# Designing a minibinder for 3-hydroxybutyryl-CoA dehydrogenase

Target, 3-hydroxybutyryl-CoA dehydrogenase: MEIKKIGVLGAGTMGAGIAQVAAEAGFSVILVDIETAIIEKALKGIKKAWKKAVEKGKLDEGEMQKREGNLATGSSMADFKDCDVVIEAIVEKIEVKKVVFKELDGICPEHTILASNTSALSITEIAAATGRPDRVVGMHFFNPVPVMKLVEVIPGAETSEAVSSAIVELCKKLKKEPVLAREFPGFIVNRILVPYITETCSENPAP

Starting binder: SSSERRMRYARELLEALRSPRAQRAVNFIARDIPELRREIEALERETDPKRALKHALEIERLIREYLERVQ

Structure prediction before any mutation:
């Protein structure tokens, strides 16, 4: 499968960096956030970084214009309708990510790979909210994204080998160093449930 | 392979649930959600990767449902 168009959902620090790196690599990129002010801030920061590189002689004006032509913005999930890959970089809450992935599944073509930038949430759980669990995968970038070369590629229990391989190759085209990593089943038990019960239920046995 | 990853996911979830702290947490919430204990027991006996993953996902769903109710 050839990847040409990359969607990025979430225009915060991570999403802006992911969109920047993808546009620099020559992909057609659409950066989407529901908050227009966040999109404008992200776009301004990306353009400022490229303009500074031109001023320092590290990027010529023609290459800056190509990068700018590669990057579009949008405010609707429907803007992902022709993407080959969508990389989700929104709030780190599993409930929110499940809703978003289900919506992406309904919008995107069947071939589209859906990736999450999550550092710790279960890819398998997120994928189960979709009808395409074999095309859902973790793609964990590190901050600052333009500088950090490491990307963790995290297959879920149902992620196909073909999708994992395609994302590894995408990372290389983004000039990143991909490493296959495992998700940690049981995070909800060890890091969420047990601490919650311990903190809330072990307090206050009144005499 | 997918079968191996499915079984690994399910087994690692079970292992997290076997700790003494996790067992106390399960005992506490299973009074309100008895399905949780039944799914854990079913997963313990399951040998088919697809059914094992299905049980593991249901366990996670029940835990998240509980956490949502109390928040």
């Amino acid at each position: 499968m050839e990847i040409k168009k990359i969607g990025v959902l979430g225009a915060g620090t991570m999403g802006a960096g992911i969109a920047q790196v993808a546009a620099e690599a020559g992909f057609s990129v659409i950066l989407v956030d529901i908050e227009t002010a966040i999109i404008e801030k992200a776009l301004k920061g990306i353009k400022k970084a490229w303009k500074k590189a031109v001023e320092k002689g590290k990027l010529d004006e023609g290459e800056m214009q190509k990068r700018e032509g590669n990057l579009a913005t949008g405010s609707s999930m429907a803007d992902f309708k022709d993407c080959d890959v969508v990389i989700e970089a929104i709030v780190e809450k599993i409930e929110v990510k499940k809703v978003v992935f289900k919506e992406l599944d309904g919008i995107c073509p069947e071939h589209t790979i859906l990736a999450s930038n999550t550092s710790a949430l279960s890819i398998t759980e997120i994928a189960a909210a979709t009808g395409r669990p074999d095309r859902v995968v973790g793609m964990h970038f590190f901050n600052p994204v333009p500088v950090m070369k490491l990307v963790e590629v995290i297959p879920g229990a149902e992620t196909s080998e073909a999708v994992s391989s395609a994302i590894v190759e995408l990372c290389k085209k983004l000039k990143k160093e991909p490493v296959l990593a495992r998700e940690f089943p049981g995070f909800i038990v060890n890091r969420i449930l047990v601490p919650y019960i311990t903190e809330t239920c072990s307090e206050n046995p009144a005499p | 392979s997918s079968s191996e990853r499915r079984m690994r996911y399910a087994r690692e979830l079970l292992e997290a649930l076997r700790s003494p702290r996790a067992q106390r947490a399960v005992n506490f919430i299973a009074r309100d959600i008895p399905e949780l204990r039944r799914e854990i027991e079913a997963l313990e006996r399951e040998t088919d990767p697809k059914r094992a993953l299905k049980h593991a996902l249901e366990i996670e769903r029940l835990i998240r449902e509980y956490l949502e109710r109390v928040q």

Nothing was measured in the laboratory; all structures and effects on binding are a model's predictions.

## The salt bridges and the face of helix 4

The first step was R64→I, in helix 4 of the binder. R64 formed a salt bridge with the target's E125 and lay against I94 and I188, though it also came near the like charge of K98. After the mutation, the binder was predicted to hold the target more loosely than the baseline, the best design so far. The model could not place the variant reliably. Isoleucine is short and uncharged, so losing the salt bridge probably outweighed any relief near K98.

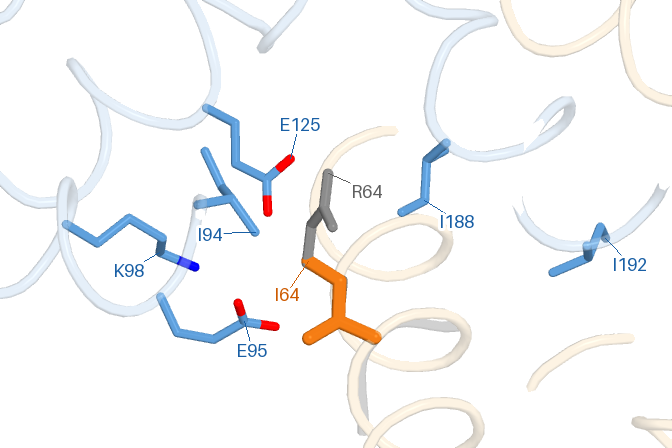
R64→I near the target's I94, K98, E125 and I188, with the old side chain in gray, the new one in orange and target residues in blue. Only one of the repeated predictions is pictured each time, with dashes for its possible hydrogen bonds; some don't hold up in repeat predictions, and the text doesn't count them.

The next step combined R6→G and E12→L in helix 1. R6 formed a salt bridge with the target's E158, while E12 formed one with R182 and touched P185. The computed verdict was a large loss in affinity. No trustworthy binding mode emerged. Both charge pairs had been removed, and glycine tends to destabilize helices, but neither mutation could be blamed individually.

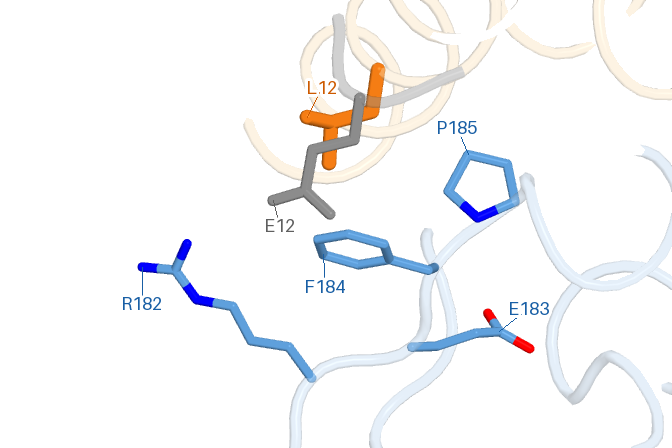
E12→L beside the target's R182 and P185.

L67→H altered a helix 4 leucine that rested on the target's Y196. Here, predicted binding got worse. The variant's position on the target was uncertain, but a polar imidazole may have been a poor substitute for leucine against an aromatic ring.

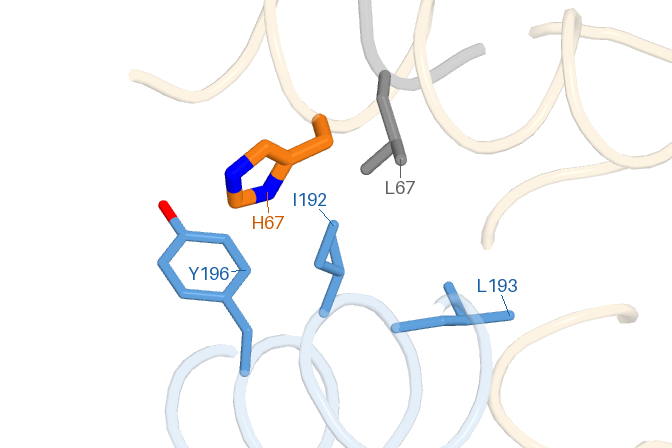
L67→H near the target's I192, L193 and Y196.

E60→M, also in helix 4, replaced a glutamate that pressed against the target's E125, another negative charge. Modelled affinity increased relative to the baseline. Methionine kept the contact with E125, presumably filling the space without the repulsion. This variant became the new baseline.

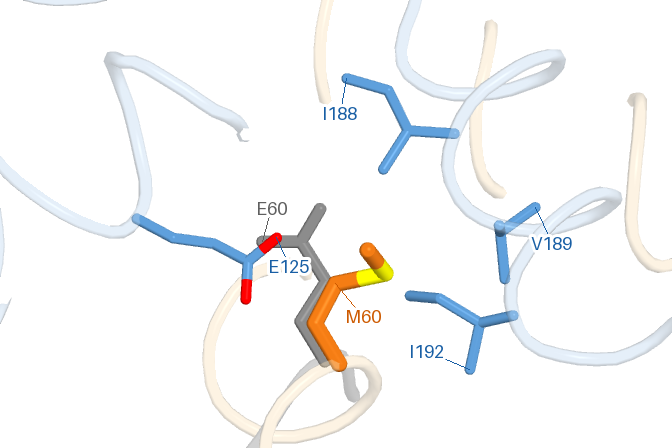
E60→M with the target's E125, I188, V189 and I192.

The following step, I63→F, changed a helix 4 residue that touched the target's L193. Predicted recognition of the target was poorer than in the baseline. Phenylalanine touched the same leucine, so the contacts did not explain the decline; the rigid ring may simply have fitted less well.

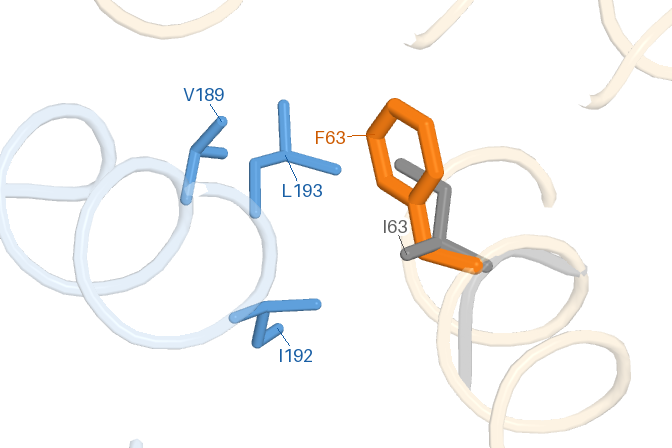
I63→F near the target's V189, I192 and L193.

E12→F returned to the helix 1 glutamate that paired with the target's R182 and lay against P185. The resulting binder was expected to grip far more loosely than the baseline. Phenylalanine still met P185, but the salt bridge was gone. Elsewhere, the binder's A25 and L67 picked up the target's I192 and R191, respectively, while its F28 lost C201. Together with the earlier double mutant, this suggested that position 12 needed its charge more than a hydrophobic surface.

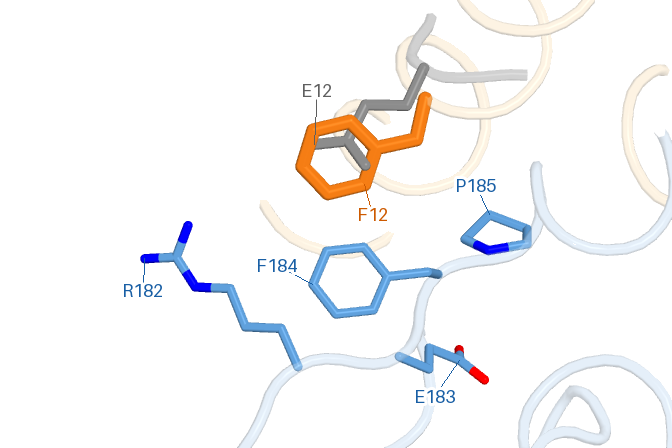
E12→F beside the target's R182 and P185.

R64→Y replaced the arginine that, in this baseline, touched the target's I94 and paired with E125. The calculation pointed to a large loss in affinity. Tyrosine lay against I94, E125 and I188, yet could not form a salt bridge. Since neither an aliphatic nor an aromatic residue had matched arginine, the positive charge was probably what mattered.

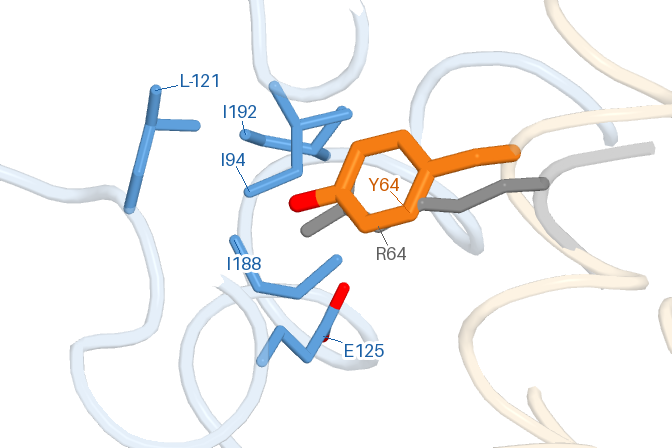
R64→Y among the target's I94, E125 and I188.

## Around the target's T124

L57→I rearranged a helix 4 side chain that nestled against the target's T124, E125 and A128. Computed binding got worse. Isoleucine retained T124 and A128 but no longer reached E125. The two residues are isomers, so the likely cause was shape: isoleucine branches nearer the backbone and is somewhat less suited to a helix.

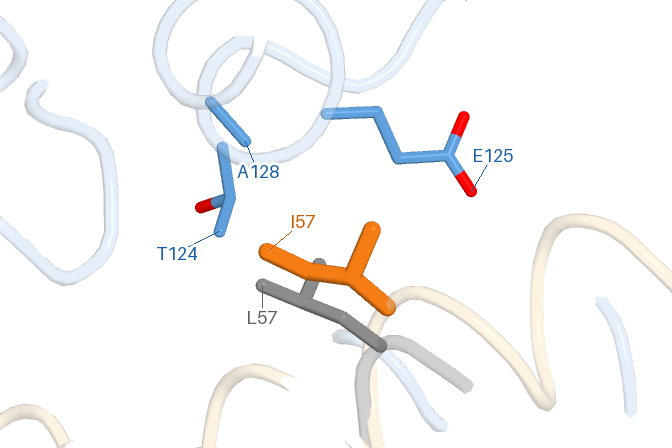
L57→I facing the target's T124, E125 and A128.

Y9→V changed a helix 1 tyrosine that hydrogen-bonded to the target's S122 and contacted T124, A157, E183 and P185. Predicted affinity fell far below that of the baseline. The model found no dependable placement for this variant. Valine was probably too small to span the site, and its side chain offered no hydrogen bond. The baseline still carried only E60→M.

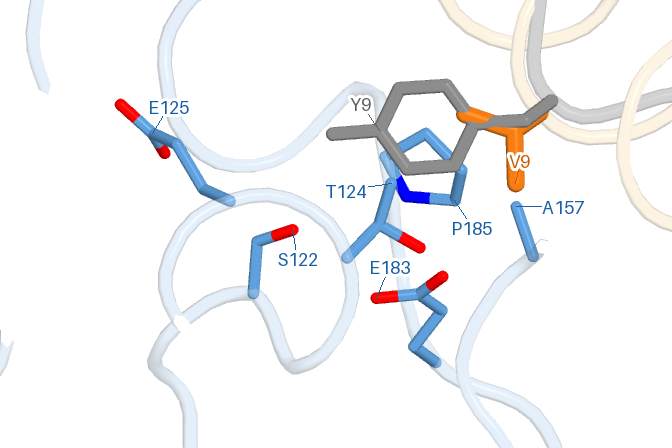
Y9→V at the site formed by the target's S122, T124, A157, E183 and P185.

## The middle helices

I40→L lay in helix 3, where the isoleucine made no lasting contact with the target. Modelled recognition was about equal to that of the baseline. Leucine also stayed out of the interface, as might be expected of a conservative change there. The binder's A25 gained the target's Y196 and its F28 lost C201, with no evident net effect. The mutation was not kept.

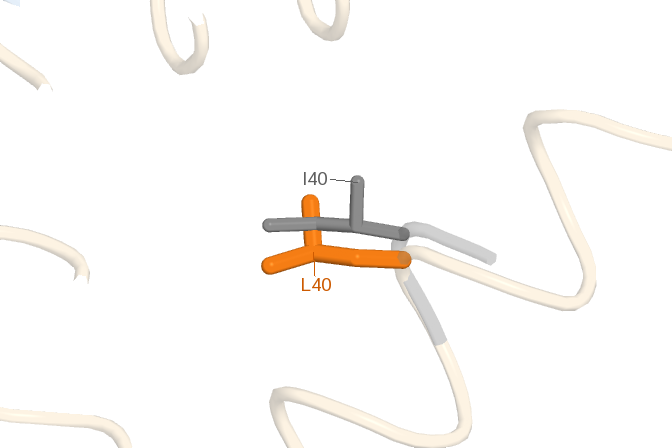
I40→L, with no target residue near enough to be drawn.

F28→R, in helix 2, replaced a ring that leaned on the target's C201. After this step, the binder was predicted to hold on more tightly than the baseline. Arginine lay against the target's Y196, which the binder's A25 now reached as well. A guanidinium group can interact favorably with an aromatic ring, and this may have explained the gain. F28→R joined E60→M in the baseline.

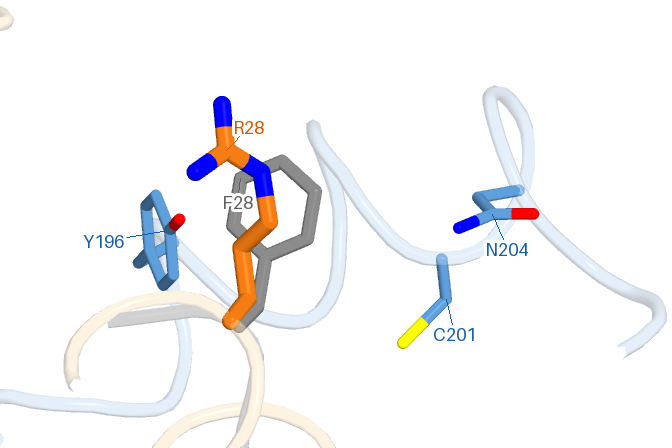
F28→R near the target's Y196, C201 and N204.

## The target's T124 and its A157–E158 loop

L57→R exchanged the helix 4 leucine that contacted the target's T124, E125 and A128. The model's reading was a large loss in affinity. It could not settle on a bound arrangement. Despite the acidic E125 nearby, a long, charged side chain apparently suited this close-fitting site poorly.

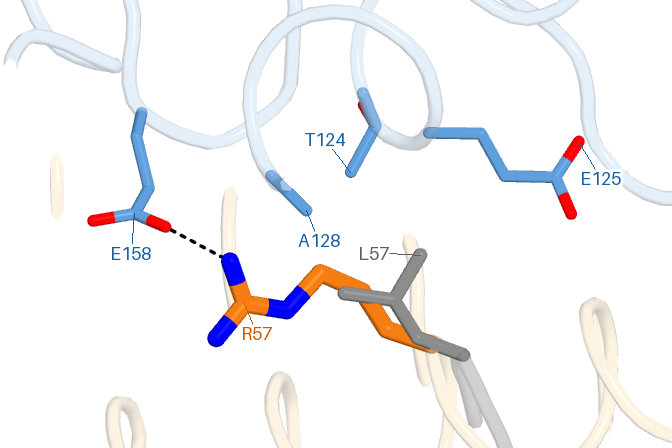
L57→R near the target's T124, E125, A128 and E158.

Y9→W revisited the helix 1 tyrosine, with its hydrogen bond to the target's S122 and its contacts with T124, A157, E183 and P185. In this case, predicted binding got better. Tryptophan gave up the bond to S122 but hydrogen-bonded to T124 and E183, while still covering T124, A157 and P185. Read alongside the valine result, this suggested that the site rewarded a large ring able to form hydrogen bonds. Y9→W was carried forward.

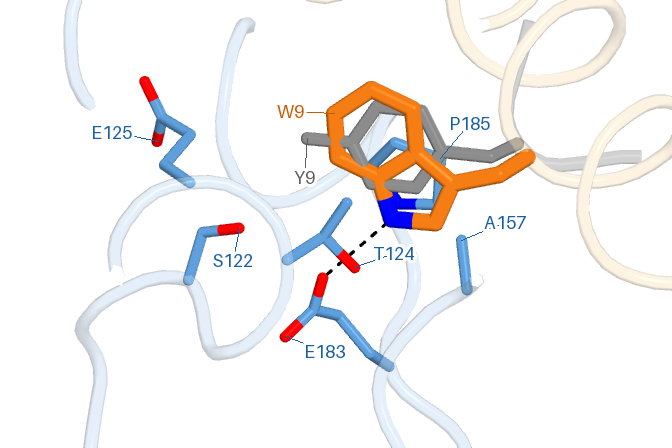
Y9→W among the target's S122, T124, A157, E183 and P185.

L57→R was then tried on the baseline containing W9, where the leucine still touched the target's T124, E125 and A128. Computed affinity decreased sharply relative to that baseline. This time arginine could be placed: it kept T124 and A128 and formed a salt bridge with E158, but lost E125. Every replacement at position 57 had fared worse, so leucine's particular fit seemed to be worth more than an added charge pair.

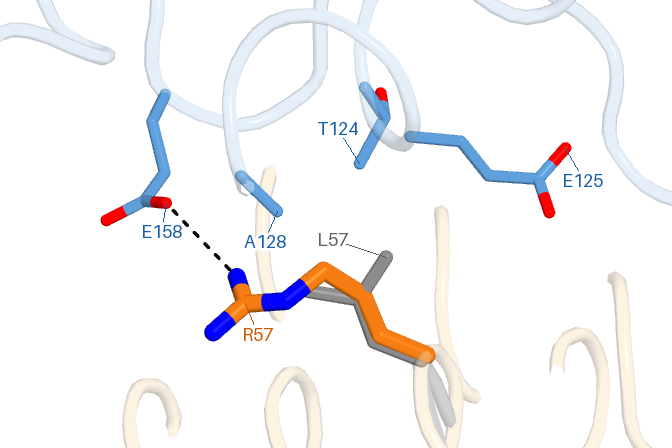
L57→R in the W9 background, with the target's T124, E125, A128 and E158.

Another step paired S2→M with I33→T. S2, at the start of helix 1, only grazed the target's A157, and I33, in a binder loop, had no consistent target contact. Predicted recognition improved over the baseline. Methionine lay against the target's E158, threonine remained outside the interface, and the binder's I29 gained a contact with Y196. The longer side chain at position 2 might have extended the interface, or threonine might have adjusted the loop, but their contributions could not be separated. Both were kept.

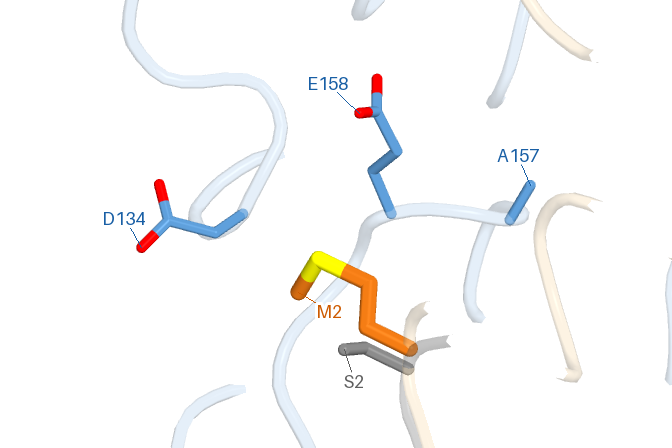
S2→M near the target's D134, A157 and E158.

## The interface as a whole

The best design carried S2→M, Y9→W, F28→R, I33→T and E60→M. It was predicted to bind far better than the starting binder, and its interface was modelled with confidence.

Final binder: SMSERRMRWARELLEALRSPRAQRAVNRIARDTPELRREIEALERETDPKRALKHALEIMRLIREYLERVQ

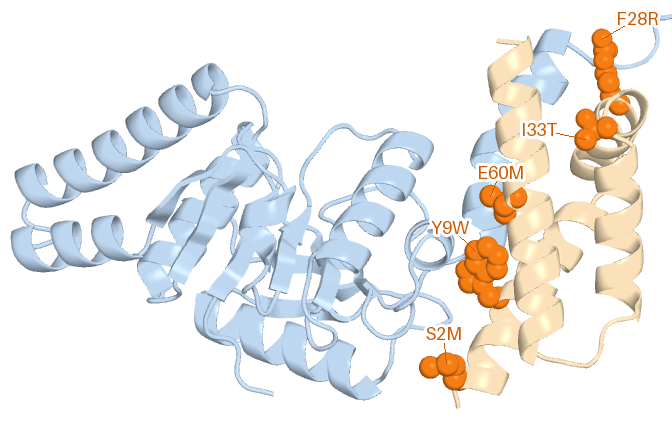
The final complex, with the target in pale blue, the binder in pale orange and side chains that differ from the start as orange spheres.

On helix 1, the predictions favor a large, hydrogen-bonding aromatic at position 9, with tryptophan the best of those tried, and a glutamate at position 12 opposite the target's R182. The binder's R5 bonds to the target backbone at A157 and T159, and its R6 pairs with E158, although neither was tested alone.

On helix 4, they favor leucine at position 57, an uncharged methionine at 60 beside the target's E125, and arginine at 64 to pair with that same glutamate. Isoleucine at 63 and leucine at 67 suit the target's hydrophobic surface around I192 and Y196. Helix 2 approaches Y196 as well, and there arginine is preferred to phenylalanine at position 28; in the final model it also touches C201 and hydrogen-bonds to the backbone of T200.

The predictions argue against trading the salt bridges at binder positions 12 and 64 for hydrophobic contact, placing a negative charge at 60, or shrinking the ring at 9. They also disfavor isoleucine or arginine at 57, phenylalanine at 63 and histidine at 67.